# Mutations in a minibinder designed against a Methanobrevibacter ABM domain

The target is an ABM domain-containing protein from Methanobrevibacter, possibly represented here by a single domain. The site spans a helical stretch, an acidic patch, and a loop leading into a strand.

Target sequence: MIIVLAKIVAKESMKNNIIKESKELIKKTRIEKGCVEYNLYDQLDEDNSLLFVEKWENKDCLTSHLNQVHFTKFGEAIEDYLAKELEISVYSSEPTNL

Starting design, an 85-residue minibinder: MSVKEAFYAQMQEIMKEYELPKQMDINARYYAKRAAEKHEQGEKSYKVPIRVPWDGERYFRLEFDFETMILIATPITKEEAEAEQ

This is the structural model for those sequences.
């Protein structure tokens, strides 16, 4: 299973614009093959920070996602709202028992 | 061709050359916009270290010369990237 954490830092007053653009991305991504989870979170202790938390069955499913039009359209739509580059972390992971 | 357009087009070629994932496209657009802003401010070049967290963590120095309009990507170490921040 692949875990993706993507932190987005918006310019002042632009966070809601990013949230608006993300609705179509989330809707279309959740029906993609191998999408286990695809959620956007607000960071309560930073006013302009959002976090995507993604789970993909495997690397091939994530690669196919990155080629989708709804992904590239989202990137085009938000480029002017960003205060900095996205902070992306990608992990190969397995559920574990404690 | 504008600075933004030239940077972005060459970044797409760099992404093919180094087999960088298409998720970099969002950041490639951001860097292209930053390059255009630096050019408008009268700078001679735009230089930025980048982190690529796929297929092992890799770092590059992007350098765009506004006179030649050429983008060069140089592989660098994590330590070099951190020193150039």
């Amino acid at each position: 299973m692949i875990i993706v954490l993507a932190k987005i830092v918006a310019k002042e007053s632009m966070k809601n614009n990013i949230i608006k653009e993300s609705k179509e991305l989330i809707k279309k991504t959740r029906i993609e093959k191998g999408c286990v989870e695809y959620n956007l979170y607000d960071q309560l202790d930073e006013d302009n920070s959002l976090l995507f938390v993604e789970k993909w069955e495997n690397k091939d499913c994530l690669t196919s996602h990155l080629n989708q039009v709804h992904f590239t359209k989202f990137g085009e739509a938000i480029e002017d709202y960003l205060a900095k580059e996205l902070e992306i972390s990608v992990y190969s992971s397995e559920p574990t028992n404690l | 061709m504008s600075v933004k357009e030239a940077f972005y087009a060459q970044m797409q070629e760099i992404m093919k050359e180094y087999e960088l994932p298409k998720q970099m496209d969002i950041n490639a657009r951001y860097y292209a916009k930053r390059a255009a802003e630096k050019h408008e401010q009268g700078e001679k070049s735009y230089k930025v270290p980048i982190r690529v967290p796929w297929d092992g963590e890799r770092y590059f120095r992007l350098e765009f010369d506004f006179e030649t309009m050429i983008l060069i990507a140089t592989p660098i170490t994590k330590e070099e990237a951190e020193a150039e921040q």

All structures and outcomes below are computed, and none has been checked by experiment. Initially, the binder's second helix lies across the target from L66 to I88, while its first strand and the following loop meet target I88 and V90. Mutations always refer to the binder. Each variant is made from and compared with the baseline, the best design up to that point.

## The second helix and its flanking contacts

N27R/W54V scores far below the starting design. Binder N27 originally hydrogen-bonds to the backbone of target L86, and binder W54 covers target I88 and V90. The long arginine may not fit the asparagine's place, but the variant has no reliable pose in which to check.

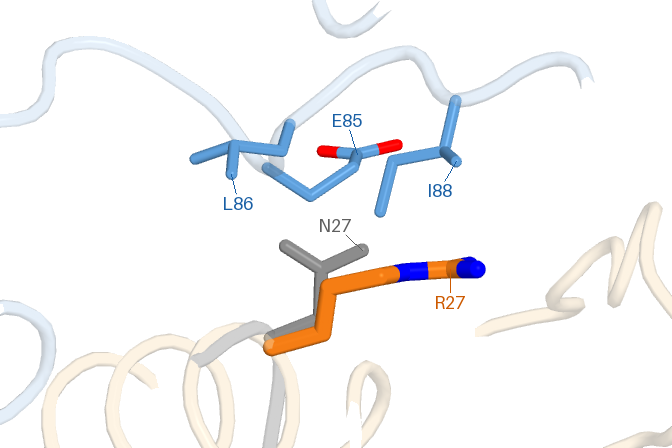
N27R beside target E85, L86 and I88, overlaid on the earlier pose, with the old side chain gray, the new one orange and target residues blue. Here and below, any dashes link polar atoms that lie close in one sampled model; the text goes by what most predictions agree on, which may be fewer bonds.

K4L/Y30G scores level with the baseline, which is retained. The first helix loses its salt bridge to target E79, and glycine gives up the tyrosine's packing along target L82–E85 and its hydrogen bond to the A83 backbone. The binder shifts, bringing its I26 against target E79 and L82 and pairing its K33 with E79, which may compensate.

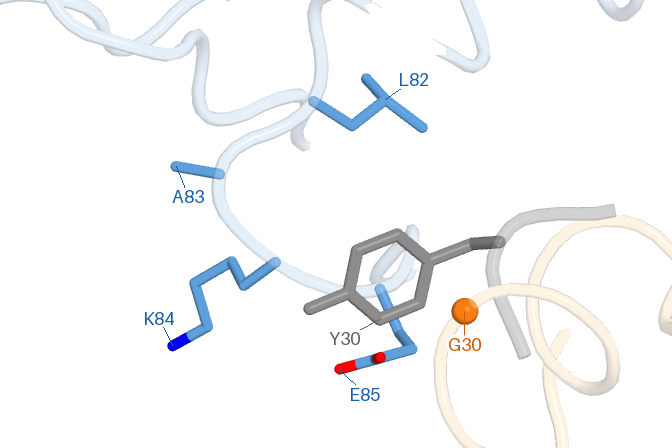
Y30G with target L82, A83, K84 and E85.

Q23W/R51V also leaves predicted binding essentially unchanged and is not adopted. Tryptophan meets the same hydrophobic target residues as glutamine, L66, F71 and I88, while valine loses the arginine's hydrogen bond to the target I88 backbone. A gain and a loss may cancel, or both may be small.

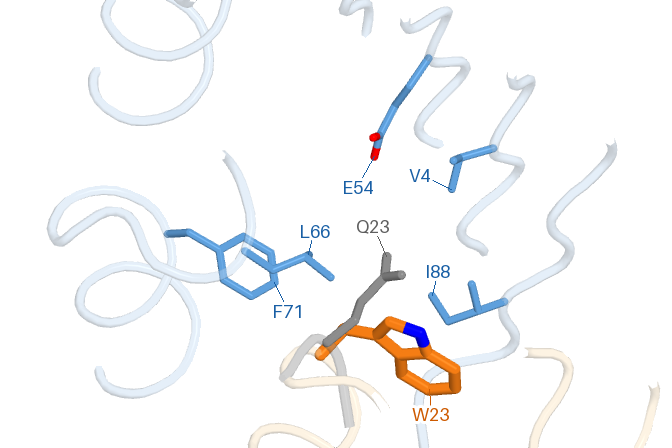
Q23W among target L66, F71 and I88.

I26W/R29A is predicted to destabilize the complex severely. Binder I26 leaves target F71, G75 and L86, and in a different pose the tryptophan lies on L62, L66, I88 and V90. Alanine cannot keep the salt bridges from binder R29 to target E76 and E79. Either added bulk or lost charge could drive the move.

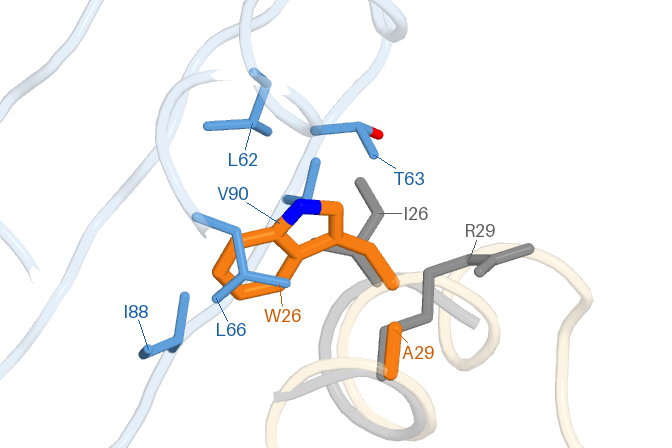
I26W/R29A near target L62, L66, I88 and V90, with the old binder overlaid on the new pose.

K22R/R51M is predicted to bind worse. Arginine 22 still rests on target L66 and now hydrogen-bonds to N67, but methionine 51 has no donor for the target I88 backbone. That loss is a plausible cost, although the earlier R51V variant tolerates it.

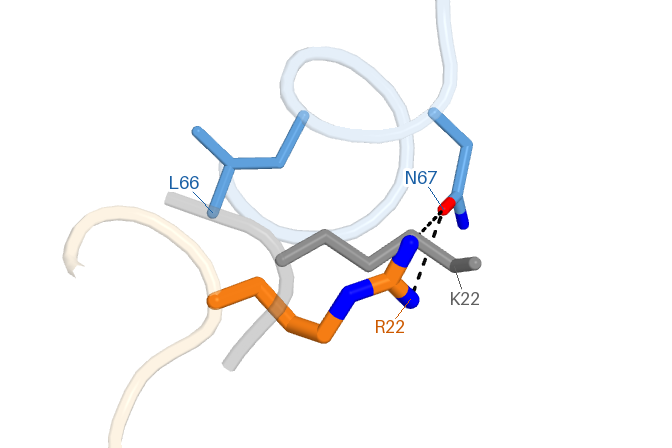
K22R beside target L66 and N67.

Y30V/R51D scores below the baseline. Valine keeps the packing on target L82 and E85 but cannot hydrogen-bond to A83, and aspartate makes no lasting contact with the target strand. A new salt bridge from binder R34 to target E85 apparently falls short of compensating.

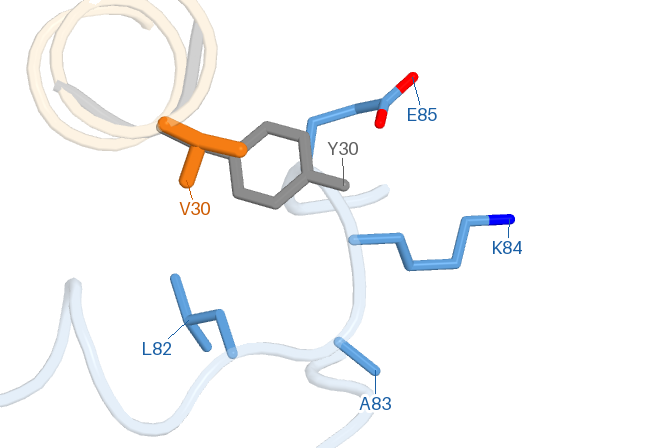
Y30V against target L82–E85.

## Residues facing the acidic patch and adjoining loop

R29N/K33M/P53F is predicted to destabilize the complex. Neutral side chains replace the positive ones that pair with target E76, E79 and D80, and a large ring replaces the proline on target I88. The binder docks differently, with none of the new residues steadily touching the target.

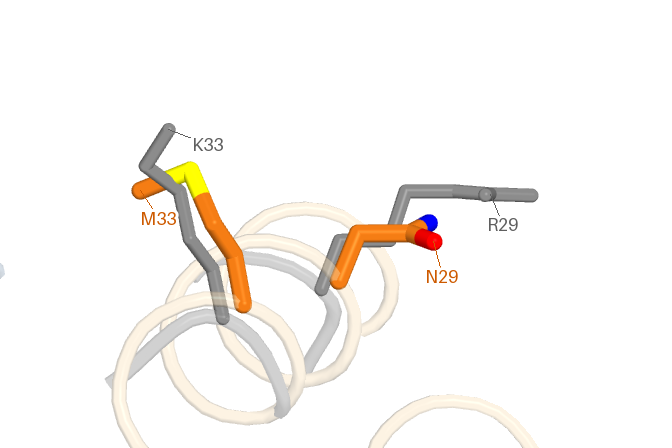
R29N/K33M, with the old binder overlaid on the new pose and no target residue near enough to draw.

R29H/Y30F falls far below the baseline and cannot be placed with confidence. Histidine is shorter than arginine and mostly uncharged, so it is probably a poor partner for target E76 and E79. Phenylalanine lacks the hydroxyl that could bond to the target A83 backbone, though the Y30G variant manages without it.

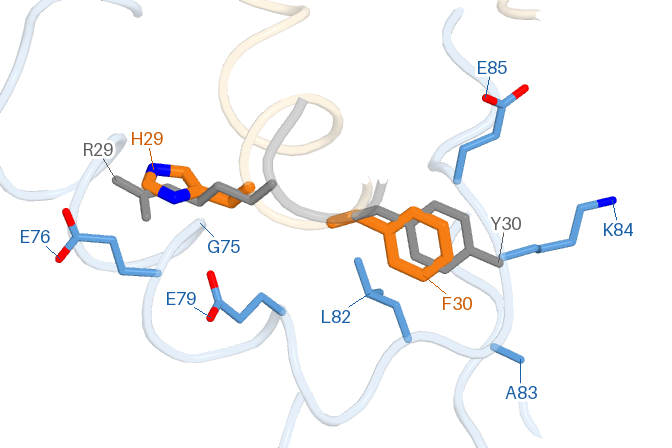
R29H/Y30F near target E76, E79 and L82–E85.

Predicted binding is much worse for R29E/Y30I/D55H, again with no dependable pose. Glutamate would face the acidic target residues E76 and E79, suggesting repulsion. The variant also removes the tyrosine from the target loop and the aspartate that pairs with target K59, so the causes cannot be separated.

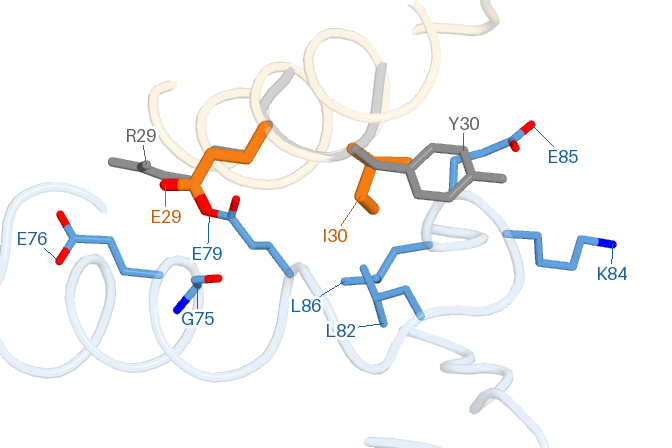
R29E/Y30I near target E76, E79 and E85, overlaid on the earlier pose.

Q23Y/K33R scores above the starting design and becomes the baseline. Tyrosine packs on target F71 and I88, no longer on L66, and an aromatic ring plausibly suits this nonpolar surface better than an amide. Arginine trades the salt bridge to target D80 for a hydrogen bond to the L82 backbone, remaining near the positive target K11.

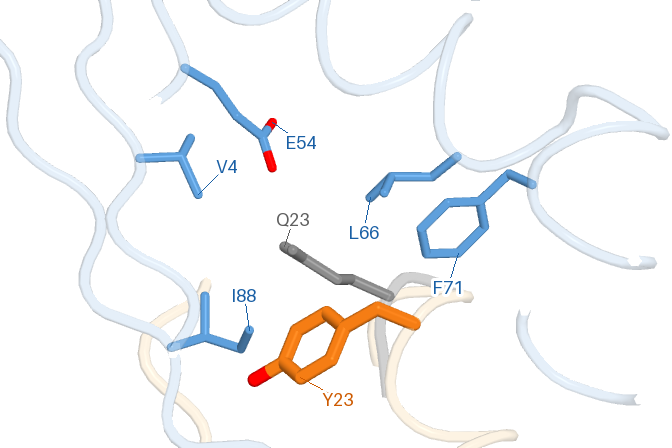
Q23Y among target L66, F71 and I88.

## The helix center and the contacts along the target strand

K22V/I26N/N27L is predicted to bind far worse, and its placement is uncertain. It shortens the side chain lying on target L66 and N67, puts a polar group where isoleucine meets F71 and L86, and removes the amide that bonds to the L86 backbone. Swapping the polar and nonpolar roles of positions 26 and 27 likely mismatches both.

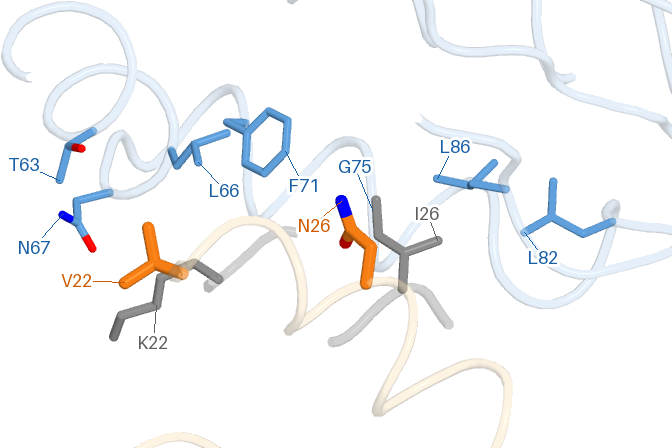
K22V/I26N near target L66, N67, F71 and L86.

Y31F/R33K/P53A is predicted to stabilize the complex and is carried forward. Phenylalanine packs on target E85 as tyrosine does, and the restored lysine regains its salt bridge to D80. Alanine grazes target I88, S89 and V90, where proline rests on I88. No single mutation can be credited, but the higher score shows that R33 is dispensable here.

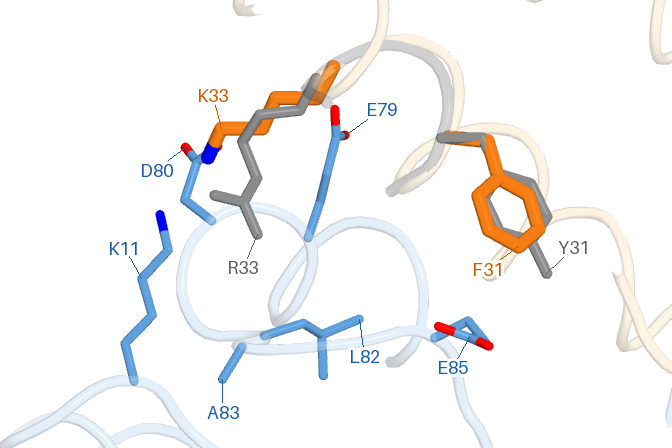
Y31F/R33K with target K11, D80, L82 and E85.

K4E/A53L scores far below this new baseline. Charge reversal removes the salt bridge to target E79. Leucine packs on target S89, while binder R51 loses its hydrogen bond to the I88 backbone, suggesting that extra bulk at position 53 disturbs the fit against the strand.

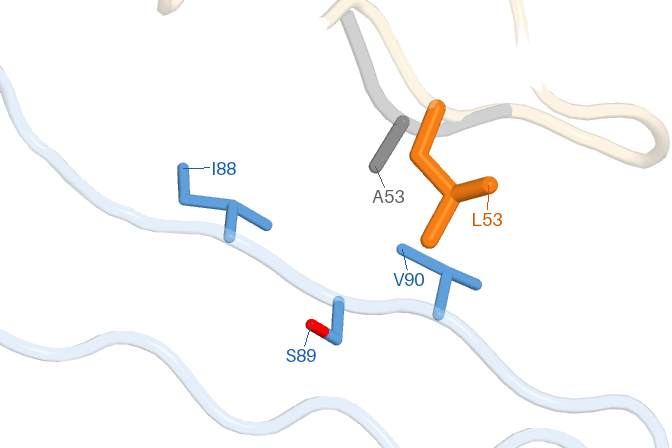
A53L beside target I88, S89 and V90.

N27H/K33Y is predicted to be strongly destabilizing. The hydrogen bond to target L86 and the salt bridge to D80 both disappear. In a different pose, histidine bonds to the target L66 backbone and touches F71, while tyrosine reaches K59. These contacts appear to be poor substitutes.

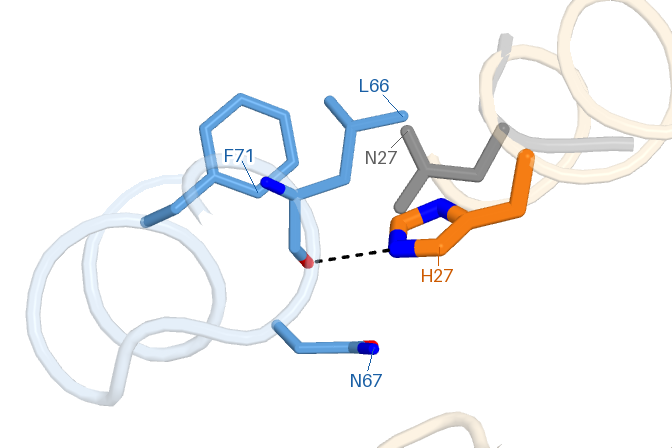
N27H near target L66, N67 and F71, with the old binder overlaid on the new pose.

R51G/A53T scores far below the baseline. Neither new residue holds the target strand. The binder shifts so that its M24 meets target F71 and I88 and its E19 pairs with K59, but binder K22, Y23 and R29 lose contacts with L66, I88 and E79, respectively. The strand contacts may help keep the helix in position.

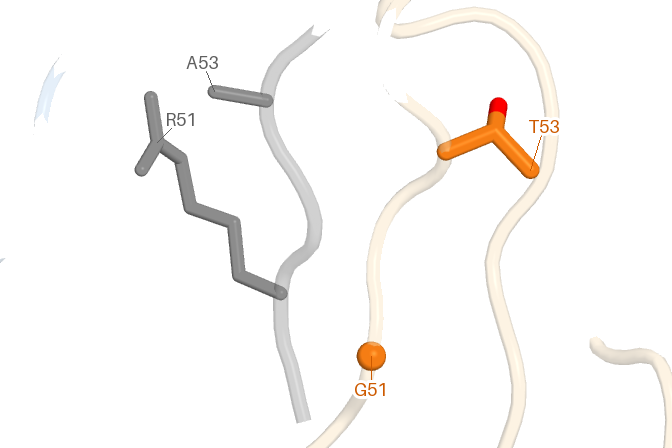
R51G/A53T, with the old binder overlaid on the new pose and no target residue within drawing range.

I26M/R51H is predicted to bind worse. Methionine keeps the isoleucine's partners, target F71, G75 and L86, whereas histidine only brushes I88 and forms no backbone hydrogen bond. The missing bond is the visible change, though a more flexible side chain at position 26 may also contribute.

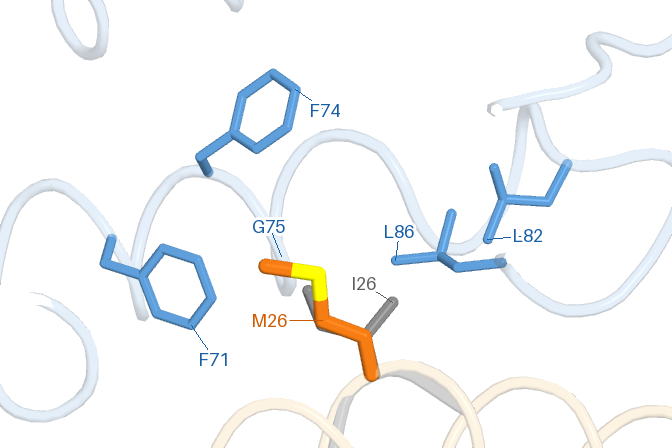
I26M against target F71, G75 and L86.

## The periphery of the interface

K4Q/F31D drops far below the baseline, with no trustworthy pose. Glutamine cannot form a salt bridge with target E79, and aspartate replaces the ring lying on E85. Since the earlier K4L variant tolerates losing the lysine, repulsion from target E85 is the likelier explanation.

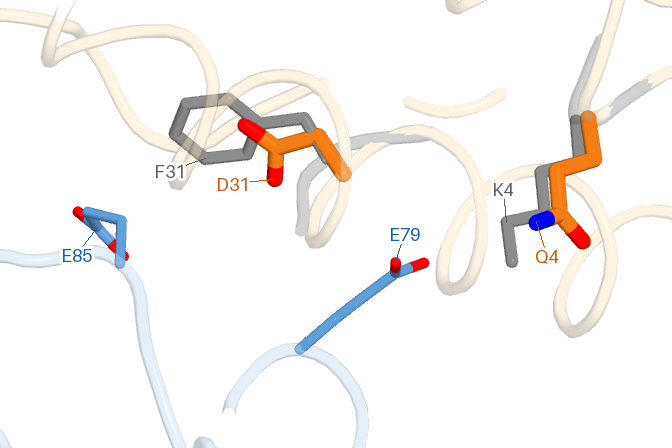
K4Q/F31D near target E79 and E85, overlaid on the earlier pose.

W54F/R58M is predicted to bind better and is kept. In the baseline, binder W54 lies on target K59, L62 and V90, but phenylalanine makes no persistent contact, nor does either residue at position 58 in the second strand. Binder K22 gains packing on target N67, while binder D55 loses its salt bridge to K59. These contacts do not readily explain the gain.

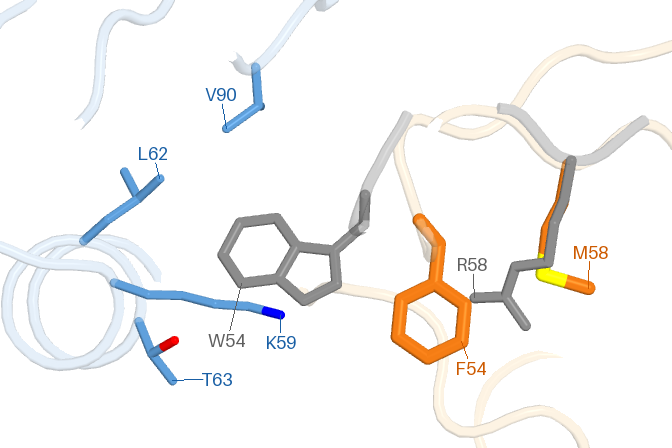
W54F/R58M near target K59, L62, T63 and V90.

## The assembled interface

The best design overall is Q23Y/Y31F/P53A/W54F/R58M, which scores far above the start and has a confidently predicted interface.

Final sequence: MSVKEAFYAQMQEIMKEYELPKYMDINARYFAKRAAEKHEQGEKSYKVPIRVAFDGEMYFRLEFDFETMILIATPITKEEAEAEQ

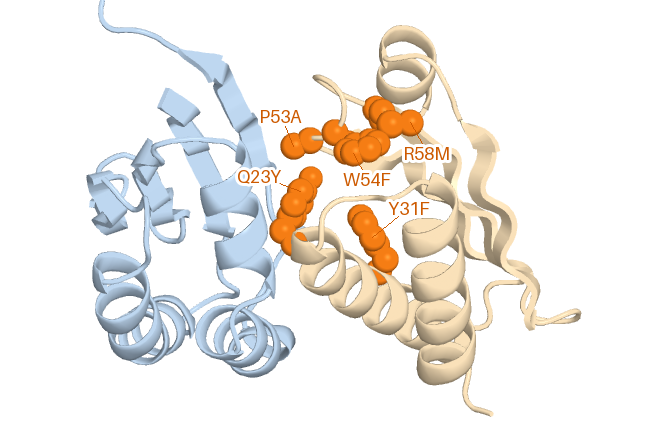
The final complex, with the target pale blue, the binder pale orange and side chains that differ from the start as orange spheres.

The predictions favor a helix that presents nonpolar side chains to target F71, L86 and I88, with tyrosine at binder position 23 and isoleucine at 26. Next to these, they favor the small amide of N27, bonded to the target L86 backbone, and positive residues at 29 and 33 facing target E79 and D80. Every variant replacing I26, N27 or R29 scores lower, although each also carries other mutations.

Along the target loop, the favored design keeps Y30 bonded to the A83 backbone and an aromatic residue at 31 on E85. At the strand, it uses R51 to hydrogen-bond to target I88 and S89, with a small alanine at 53. Binder K4 and K22 add contacts at the edges, while position 54 needs no steady contact. K4, Y30 and R51 are each lost in a variant that scores level, so none appears indispensable.

The predictions disfavor acidic residues facing target E79 or E85, a polar or very bulky residue at binder position 26, and larger side chains at 27 or 53.